# Substitutions in a minibinder designed against Cmr5

A phenylalanine, set among alanines on a helical surface, is the most distinctive residue of the site studied here. The target is the CRISPR type III-B/RAMP module-associated protein Cmr5 from a Blastocatellia bacterium, and the design is a 70-residue minibinder that meets it with helices 1 and 3.

Target sequence: MLTRSQKLAQLVYEKVSAHGDRSKDEKDKYGAMAQKLPVLVRTAGLAQAIAFLEAKSKSKGGEMNGHLLKDLSGVLGLSSEEFVRKCREVELIGYLRLTQDVLAALLWFKRFSVSVLEDK

Starting binder sequence: MSELEFAFERSLSGLLFIVRDEGKSPEEVRDAERRARRAYRDARREHGDPNAVLRRVHDINYQILQEISQ

Predicted complex (target, then binder):
Amino acid sequence: MLTRSQKLAQLVYEKVSAHGDRSKDEKDKYGAMAQKLPVLVRTAGLAQAIAFLEAKSKSKGGEMNGHLLKDLSGVLGLSSEEFVRKCREVELIGYLRLTQDVLAALLWFKRFSVSVLEDK
Amino acid sequence: MSELEFAFERSLSGLLFIVRDEGKSPEEVRDAERRARRAYRDARREHGDPNAVLRRVHDINYQILQEISQ
């Protein structure tokens, strides 16, 4: 039977690998943000990191950032709108648990972006 | 220091980290800080609920992040 971490890894793998046939530029954009985002959460905090990702998703050329936001939200069982709202509104009490869940998922997004999406 | 004050200072530190990391000038960083601190003070006057105060602050932080992402 899969552990909780192994089940999470499987879900993330399915999301990341769905982008495997995209252009190099698209894969590089997704992967660059997937590698940066766990650092942003740790250093800037969850609310600011996710707000930045959402802002980038709405800028010109930000479509792959939008896919990453959607994929991350989906792994957490949320729509992108619900996830962004939770990150903005859950600061005082629920913040640590949500941050831990996000960081656990982002570990796998970072790893699979490298192993699945990067060319040699 | 209250939980609200710690939460605000943490959010501010995170905002300014991103603004600097995106290559903005020291003046732009100071402007972002002034905007965020003003929003916090204004929200404190308008709301007794700490969560409402933080939501207002996060709204301003999001606007700043949108501006630097253009």
């Amino acid at each position: 039977m899969l552990t909780r971490s192994q089940k999470l890894a499987q879900l993330v793998y399915e999301k990341v690998s769905a982008h495997g046939d995209r252009s190099k530029d698209e894969k590089d954009k997704y992967g660059a943000m997937a590698q940066k985002l766990p650092v942003l959460v740790r250093t800037a905090g969850l609310a600011q990191a996710i707000a930045f990702l959402e802002a980038k998703s709405k800028s010109k050329g930000g479509e792959m950032n939008g896919h990453l936001l959607k994929d991350l939200s989906g792994v957490l069982g949320l729509s992108s709108e619900e996830f962004v709202r939770k990150c903005r509104e859950v600061e005082l009490i629920g913040y640590l648990r949500l941050t831990q869940d996000v960081l656990a998922a982002l570990l796998w997004f970072k790893r699979f972006s490298v192993s699945v999406l990067e060319d040699k | 220091m209250s939980e609200l004050e710690f939460a605000f200072e943490r959010s501010l530190s995170g905002l300014l980290f991103i603004v600097r990391d995106e290559g903005k000038s020291p003046e732009e960083v100071r402007d972002a800080e002034r905007r965020a601190r003003r929003a916090y003070r204004d929200a404190r006057r308008e709301h007794g609920d700490p969560n409402a105060v933080l939501r207002r602050v996060h709204d301003i932080n999001y606007q700043i992040l949108q501006e630097i992402s253009q």

All structures and outcomes described here are predictions, not measurements. Each variant is made from and compared with the working design, the best up to that point.

## 1. p.Arg10Asn, p.Leu15Ser and p.Phe17Met

With p.Arg10Asn, p.Leu15Ser and p.Phe17Met in helix 1, the variant is expected to be a far weaker binder. Originally, binder Arg10 forms a salt bridge with target Glu91, Leu15 grazes target Gln48, and Phe17 rests against target Leu40 and Thr43. The variant has no reliably predicted placement, and no single substitution can be blamed.

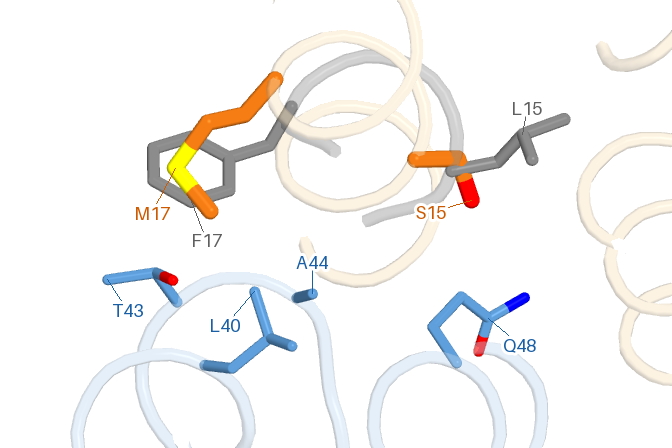
Binder p.Phe17Met and p.Leu15Ser, with old side chains gray, new ones orange, and target Leu40, Thr43, Ala44 and Gln48 blue. Throughout, dashed lines are the polar contacts of just the one model drawn; a bond that most other predictions lack is treated as absent in the text.

## 2. p.Arg10Met

On its own, p.Arg10Met is computed to be unfavorable. Uncharged methionine cannot keep the salt bridge to target Glu91 and finds no lasting partner, while binder Leu54 and His58 also lose contact with that glutamate. Positive charge may suit this acidic spot, although the bridge itself need not be essential.

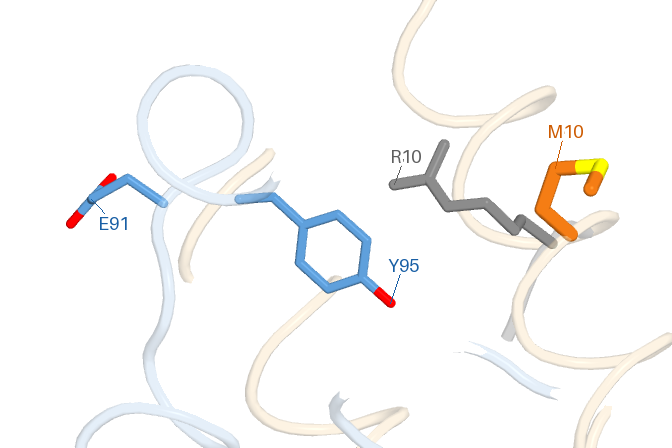
Binder p.Arg10Met with target Glu91 and Tyr95.

## 3. p.Gly14Gln

A much weaker binder is expected from p.Gly14Gln. The helix 1 glycine lies just within reach of target Ala44 and Gln48, and with glutamine no dependable complex is predicted. There is probably too little room here for a long side chain.

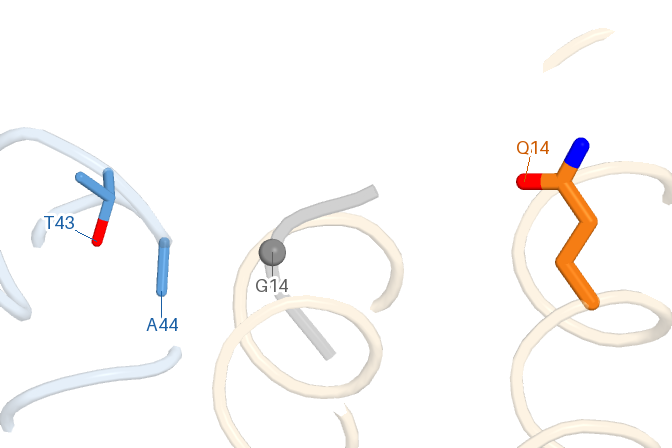
Binder p.Gly14Gln, overlaid on the earlier design's pose, with target Thr43 and Ala44.

## 4. p.His58Arg, p.Asn61Phe and p.Gln66Asn

Together, p.His58Arg, p.Asn61Phe and p.Gln66Asn in helix 3 are computed to be strongly unfavorable. Binder His58 originally lies against target Arg88 and Glu91 and hydrogen-bonds to the arginine's backbone; binder Asn61 and Gln66 skim target Gln48 and Ala55, respectively. The variant cannot be placed with confidence. Added bulk at 58 or 61 could crowd the interface, but the effects are not separated.

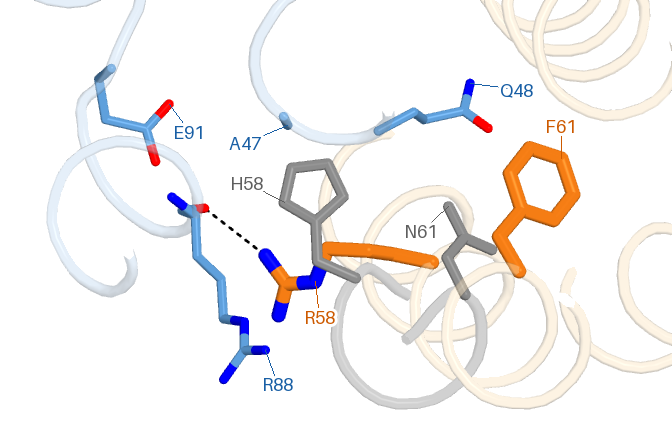
Binder p.His58Arg and p.Asn61Phe with target Ala47, Gln48, Arg88 and Glu91.

## 5. p.Arg55Trp

The p.Arg55Trp variant is expected to be a far weaker binder. In helix 3, arginine lies against target Glu89, whereas tryptophan leans on target Arg88, and the bridge from binder Arg10 to target Glu91 disappears. A flexible, positive side chain plausibly suits the nearby glutamates better than a bulky neutral ring.

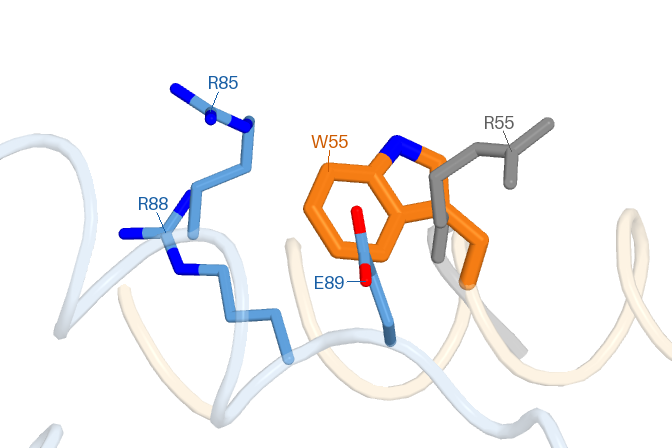
Binder p.Arg55Trp with target Arg85, Arg88 and Glu89.

## 6. p.Asn51Asp

The substitution p.Asn51Asp is computed to be highly unfavorable. The helix 3 asparagine contacts target Leu92, while aspartate leaves the binder without a credible docked position. As the two are similar in size, the likely cause is negative charge beside a hydrophobic leucine and close to target Glu91.

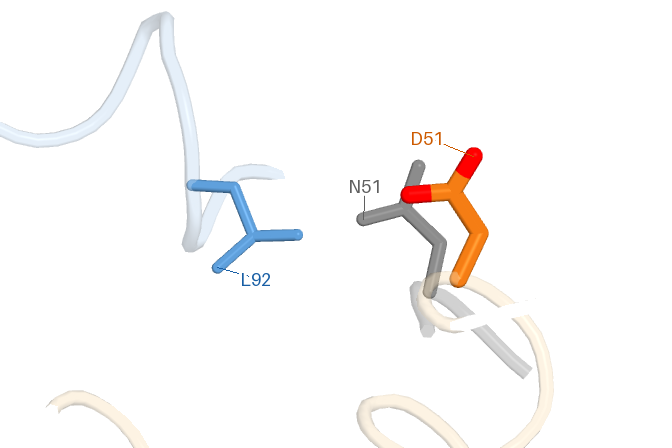
Binder p.Asn51Asp, overlaid on the earlier design's pose, with target Leu92.

## 7. p.Phe17Gln, p.His58Gln and p.Ser69Tyr

Combining p.Phe17Gln, p.His58Gln and p.Ser69Tyr is expected to give a much weaker binder. Beforehand, binder Phe17 meets target Leu40 and Thr43, His58 meets target Arg88 and Glu91, and Ser69 meets target Ala55 and Lys56. No trustworthy arrangement emerges afterward. Replacement of His58 is shared with variant 4, which is suggestive but does not isolate it.

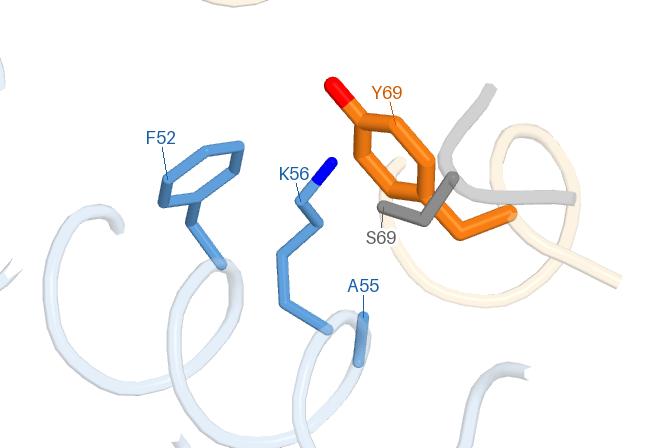
Binder p.Ser69Tyr with target Phe52, Ala55 and Lys56.

## 8. p.Phe17Leu

The effect of p.Phe17Leu is computed to be roughly neutral. Leucine only brushes target Leu40 and Thr43, where phenylalanine sits firmly, and the salt bridges from binder Arg10 and Asp21 to target Glu91 and Lys36 lapse. Neither the ring nor these bridges appears essential. The starting sequence remains the working design.

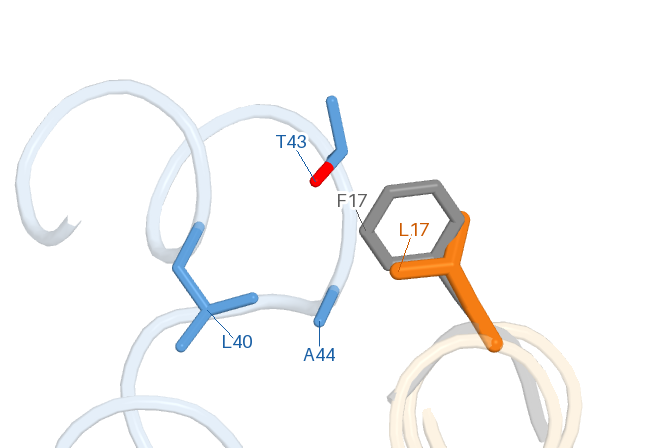
Binder p.Phe17Leu with target Leu40, Thr43 and Ala44.

## 9. p.Ser69Phe

With p.Ser69Phe, the variant is expected to be a stronger binder and becomes the working design. At the end of helix 3, serine touches target Ala55 and Lys56, whereas phenylalanine reaches target Phe52. Binder His58 gains contact with target Ala47 and Tyr95, and binder Tyr62 hydrogen-bonds to target Glu54, although salt bridges to target Glu91 and Lys56 are lost. The gain may reflect aromatic packing, these wider adjustments, or both.

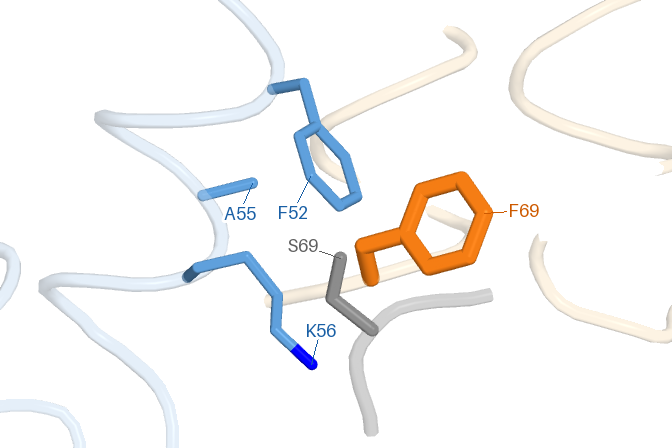
Binder p.Ser69Phe with target Phe52, Ala55 and Lys56.

## 10. p.Asn51Ala, p.His58Lys and p.Gln66Leu

The combination of p.Asn51Ala, p.His58Lys and p.Gln66Leu is computed to be unfavorable and is not kept. Binder Ala51 gives up a marginal contact with target Leu92. Binder Lys58 stays against target Ala47 and Arg88 and hydrogen-bonds to the latter's backbone, but loses target Tyr95. Binder Leu66 still meets target Ala55 but cannot make glutamine's hydrogen bond to the target Ala51 backbone. Any of these losses could contribute.

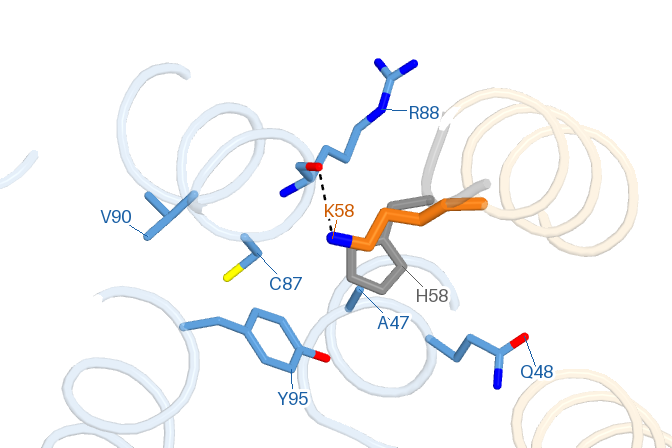
Binder p.His58Lys with target Ala47, Arg88, Tyr95 and neighboring residues.

## 11. p.Ser11Ala, p.Leu65Ile and p.Gln70Glu

Jointly, p.Ser11Ala, p.Leu65Ile and p.Gln70Glu are computed to be favorable, and all are carried forward. Binder Ala11, like serine, only grazes target Gln48. Binder Ile65 keeps leucine's contacts with target Gln48 and Ala51 and adds Phe52, while the terminal Glu70 lets go of target Lys58. Binder Phe69 also extends onto target Ala55 and Lys56. Closer nonpolar packing is a plausible cause, though no substitution can be credited alone.

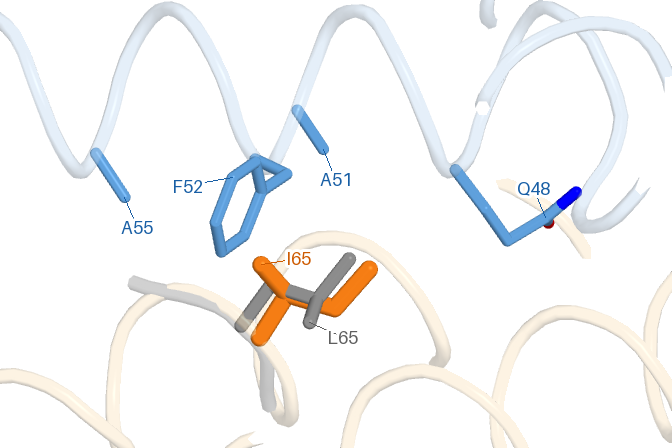
Binder p.Leu65Ile with target Gln48, Ala51, Phe52 and Ala55.

## 12. p.Asp21Glu

Introducing p.Asp21Glu in helix 1 is expected to give a stronger binder, and the substitution joins the working design. Aspartate makes only glancing contact with target Lys36, and the longer glutamate has no consistent target partner. The contacts do not explain the gain.

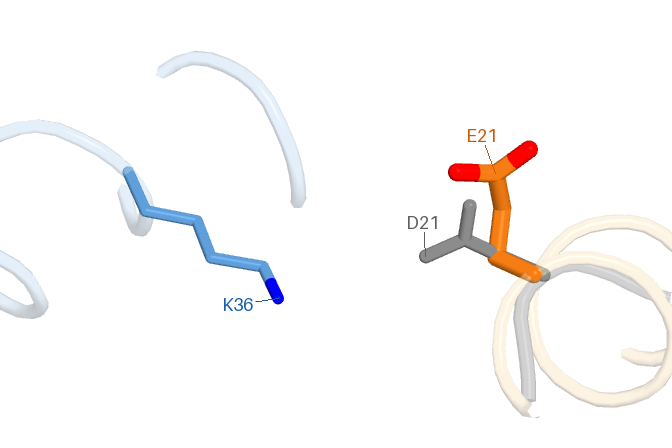
Binder p.Asp21Glu with target Lys36.

## 13. p.Asp59Gln

After p.Asp59Gln, predicted binding is essentially unchanged, so aspartate stays. Its salt bridge from helix 3 to target Arg88 dwindles to a faint contact with neutral glutamine. The charge pair apparently adds little, perhaps because water competes for both partners.

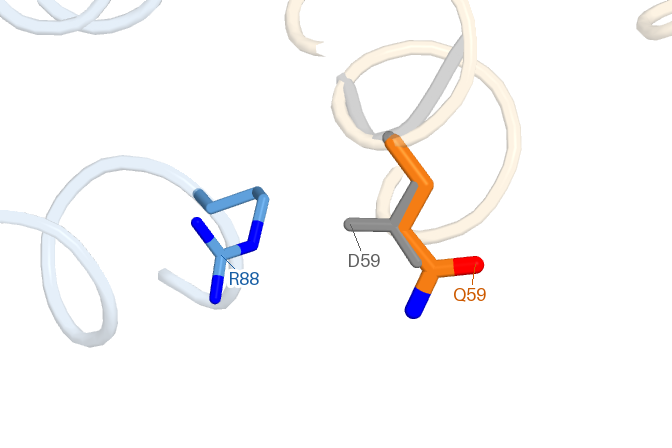
Binder p.Asp59Gln with target Arg88.

## 14. p.Phe17Val

The p.Phe17Val variant is expected to bind about as well as the working design and is not adopted. Phenylalanine rests on target Leu40, while the shorter valine makes no persistent contact. Together with variant 8, this suggests that packing here contributes little.

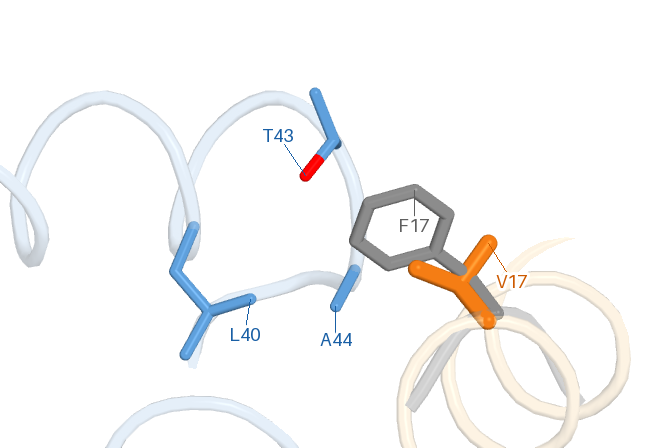
Binder p.Phe17Val with target Leu40, Thr43 and Ala44.

## 15. p.Phe69Asn

The substitution p.Phe69Asn is computed to be about neutral, and phenylalanine is retained. Asparagine loses target Phe52 but stays against target Ala55 and Lys56 and hydrogen-bonds to the lysine, which also regains its salt bridge with binder Glu22. Polar interactions seem able to compensate for the aromatic contact.

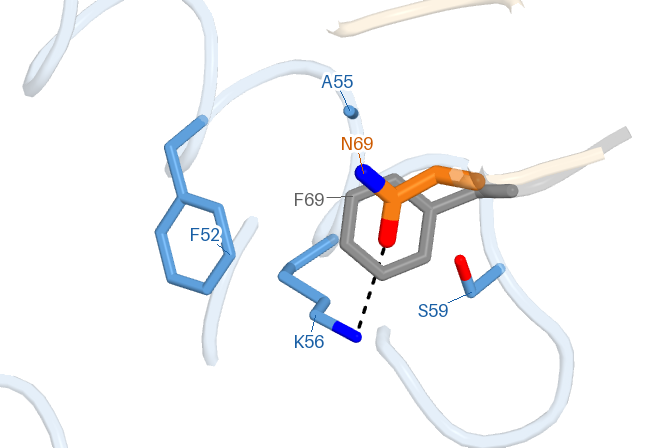
Binder p.Phe69Asn with target Phe52, Ala55, Lys56 and Ser59.

## 16. p.Ile18Thr

With p.Ile18Thr in helix 1, a far weaker binder is expected. Isoleucine nestles among target Leu40, Ala44, Gln48 and Phe52; the smaller, polar threonine loses Leu40 and scarcely reaches the others. The hydrogen bond from binder Asn61 to target Gln48 also disappears. This largely nonpolar patch probably needs a hydrophobic side chain big enough to cover it.

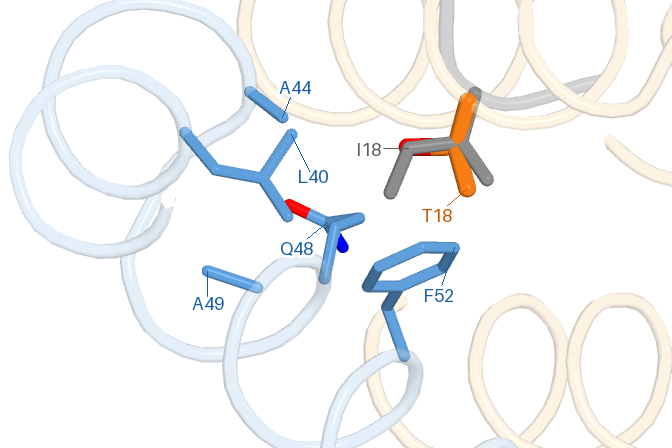
Binder p.Ile18Thr with target Leu40, Ala44, Gln48, Ala49 and Phe52.

## The final design and what the target favors

The best design overall is variant 12, which carries p.Ser11Ala, p.Asp21Glu, p.Leu65Ile, p.Ser69Phe and p.Gln70Glu. It is expected to be a far stronger binder than the starting design, and its interface is predicted with confidence.

Final binder sequence: MSELEFAFERALSGLLFIVREEGKSPEEVRDAERRARRAYRDARREHGDPNAVLRRVHDINYQIIQEIFE

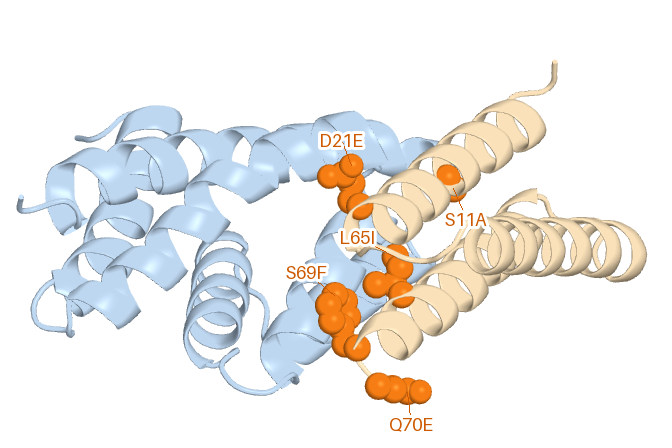
The whole final complex, with the target pale blue, the binder pale orange, and side chains that differ from the start as orange spheres.

The predictions favor hydrophobic cover around target Phe52, supplied by binder Ile18, Ile65 and Phe69. Position 18 is highly sensitive to a smaller, polar residue, whereas 69 does about as well with an asparagine that engages target Lys56.

Along helix 3, they favor neutral Asn51 beside target Glu91 and Leu92, and positive Arg55 beside target Glu89. Binder His58, against target Ala47, Arg88 and Tyr95, appears worth keeping, although it is only changed in combinations. Binder Asn61, Tyr62 and Gln66 hydrogen-bond to target Gln48, Glu54 and the Ala51 backbone, respectively, but their individual value is untested.

Binder position 17 tolerates smaller hydrophobic residues, and 59 tolerates glutamine. The changes to avoid, according to the predictions, are methionine in place of Arg10, a long side chain at Gly14, threonine at 18, negative charge at 51 and tryptophan at 55.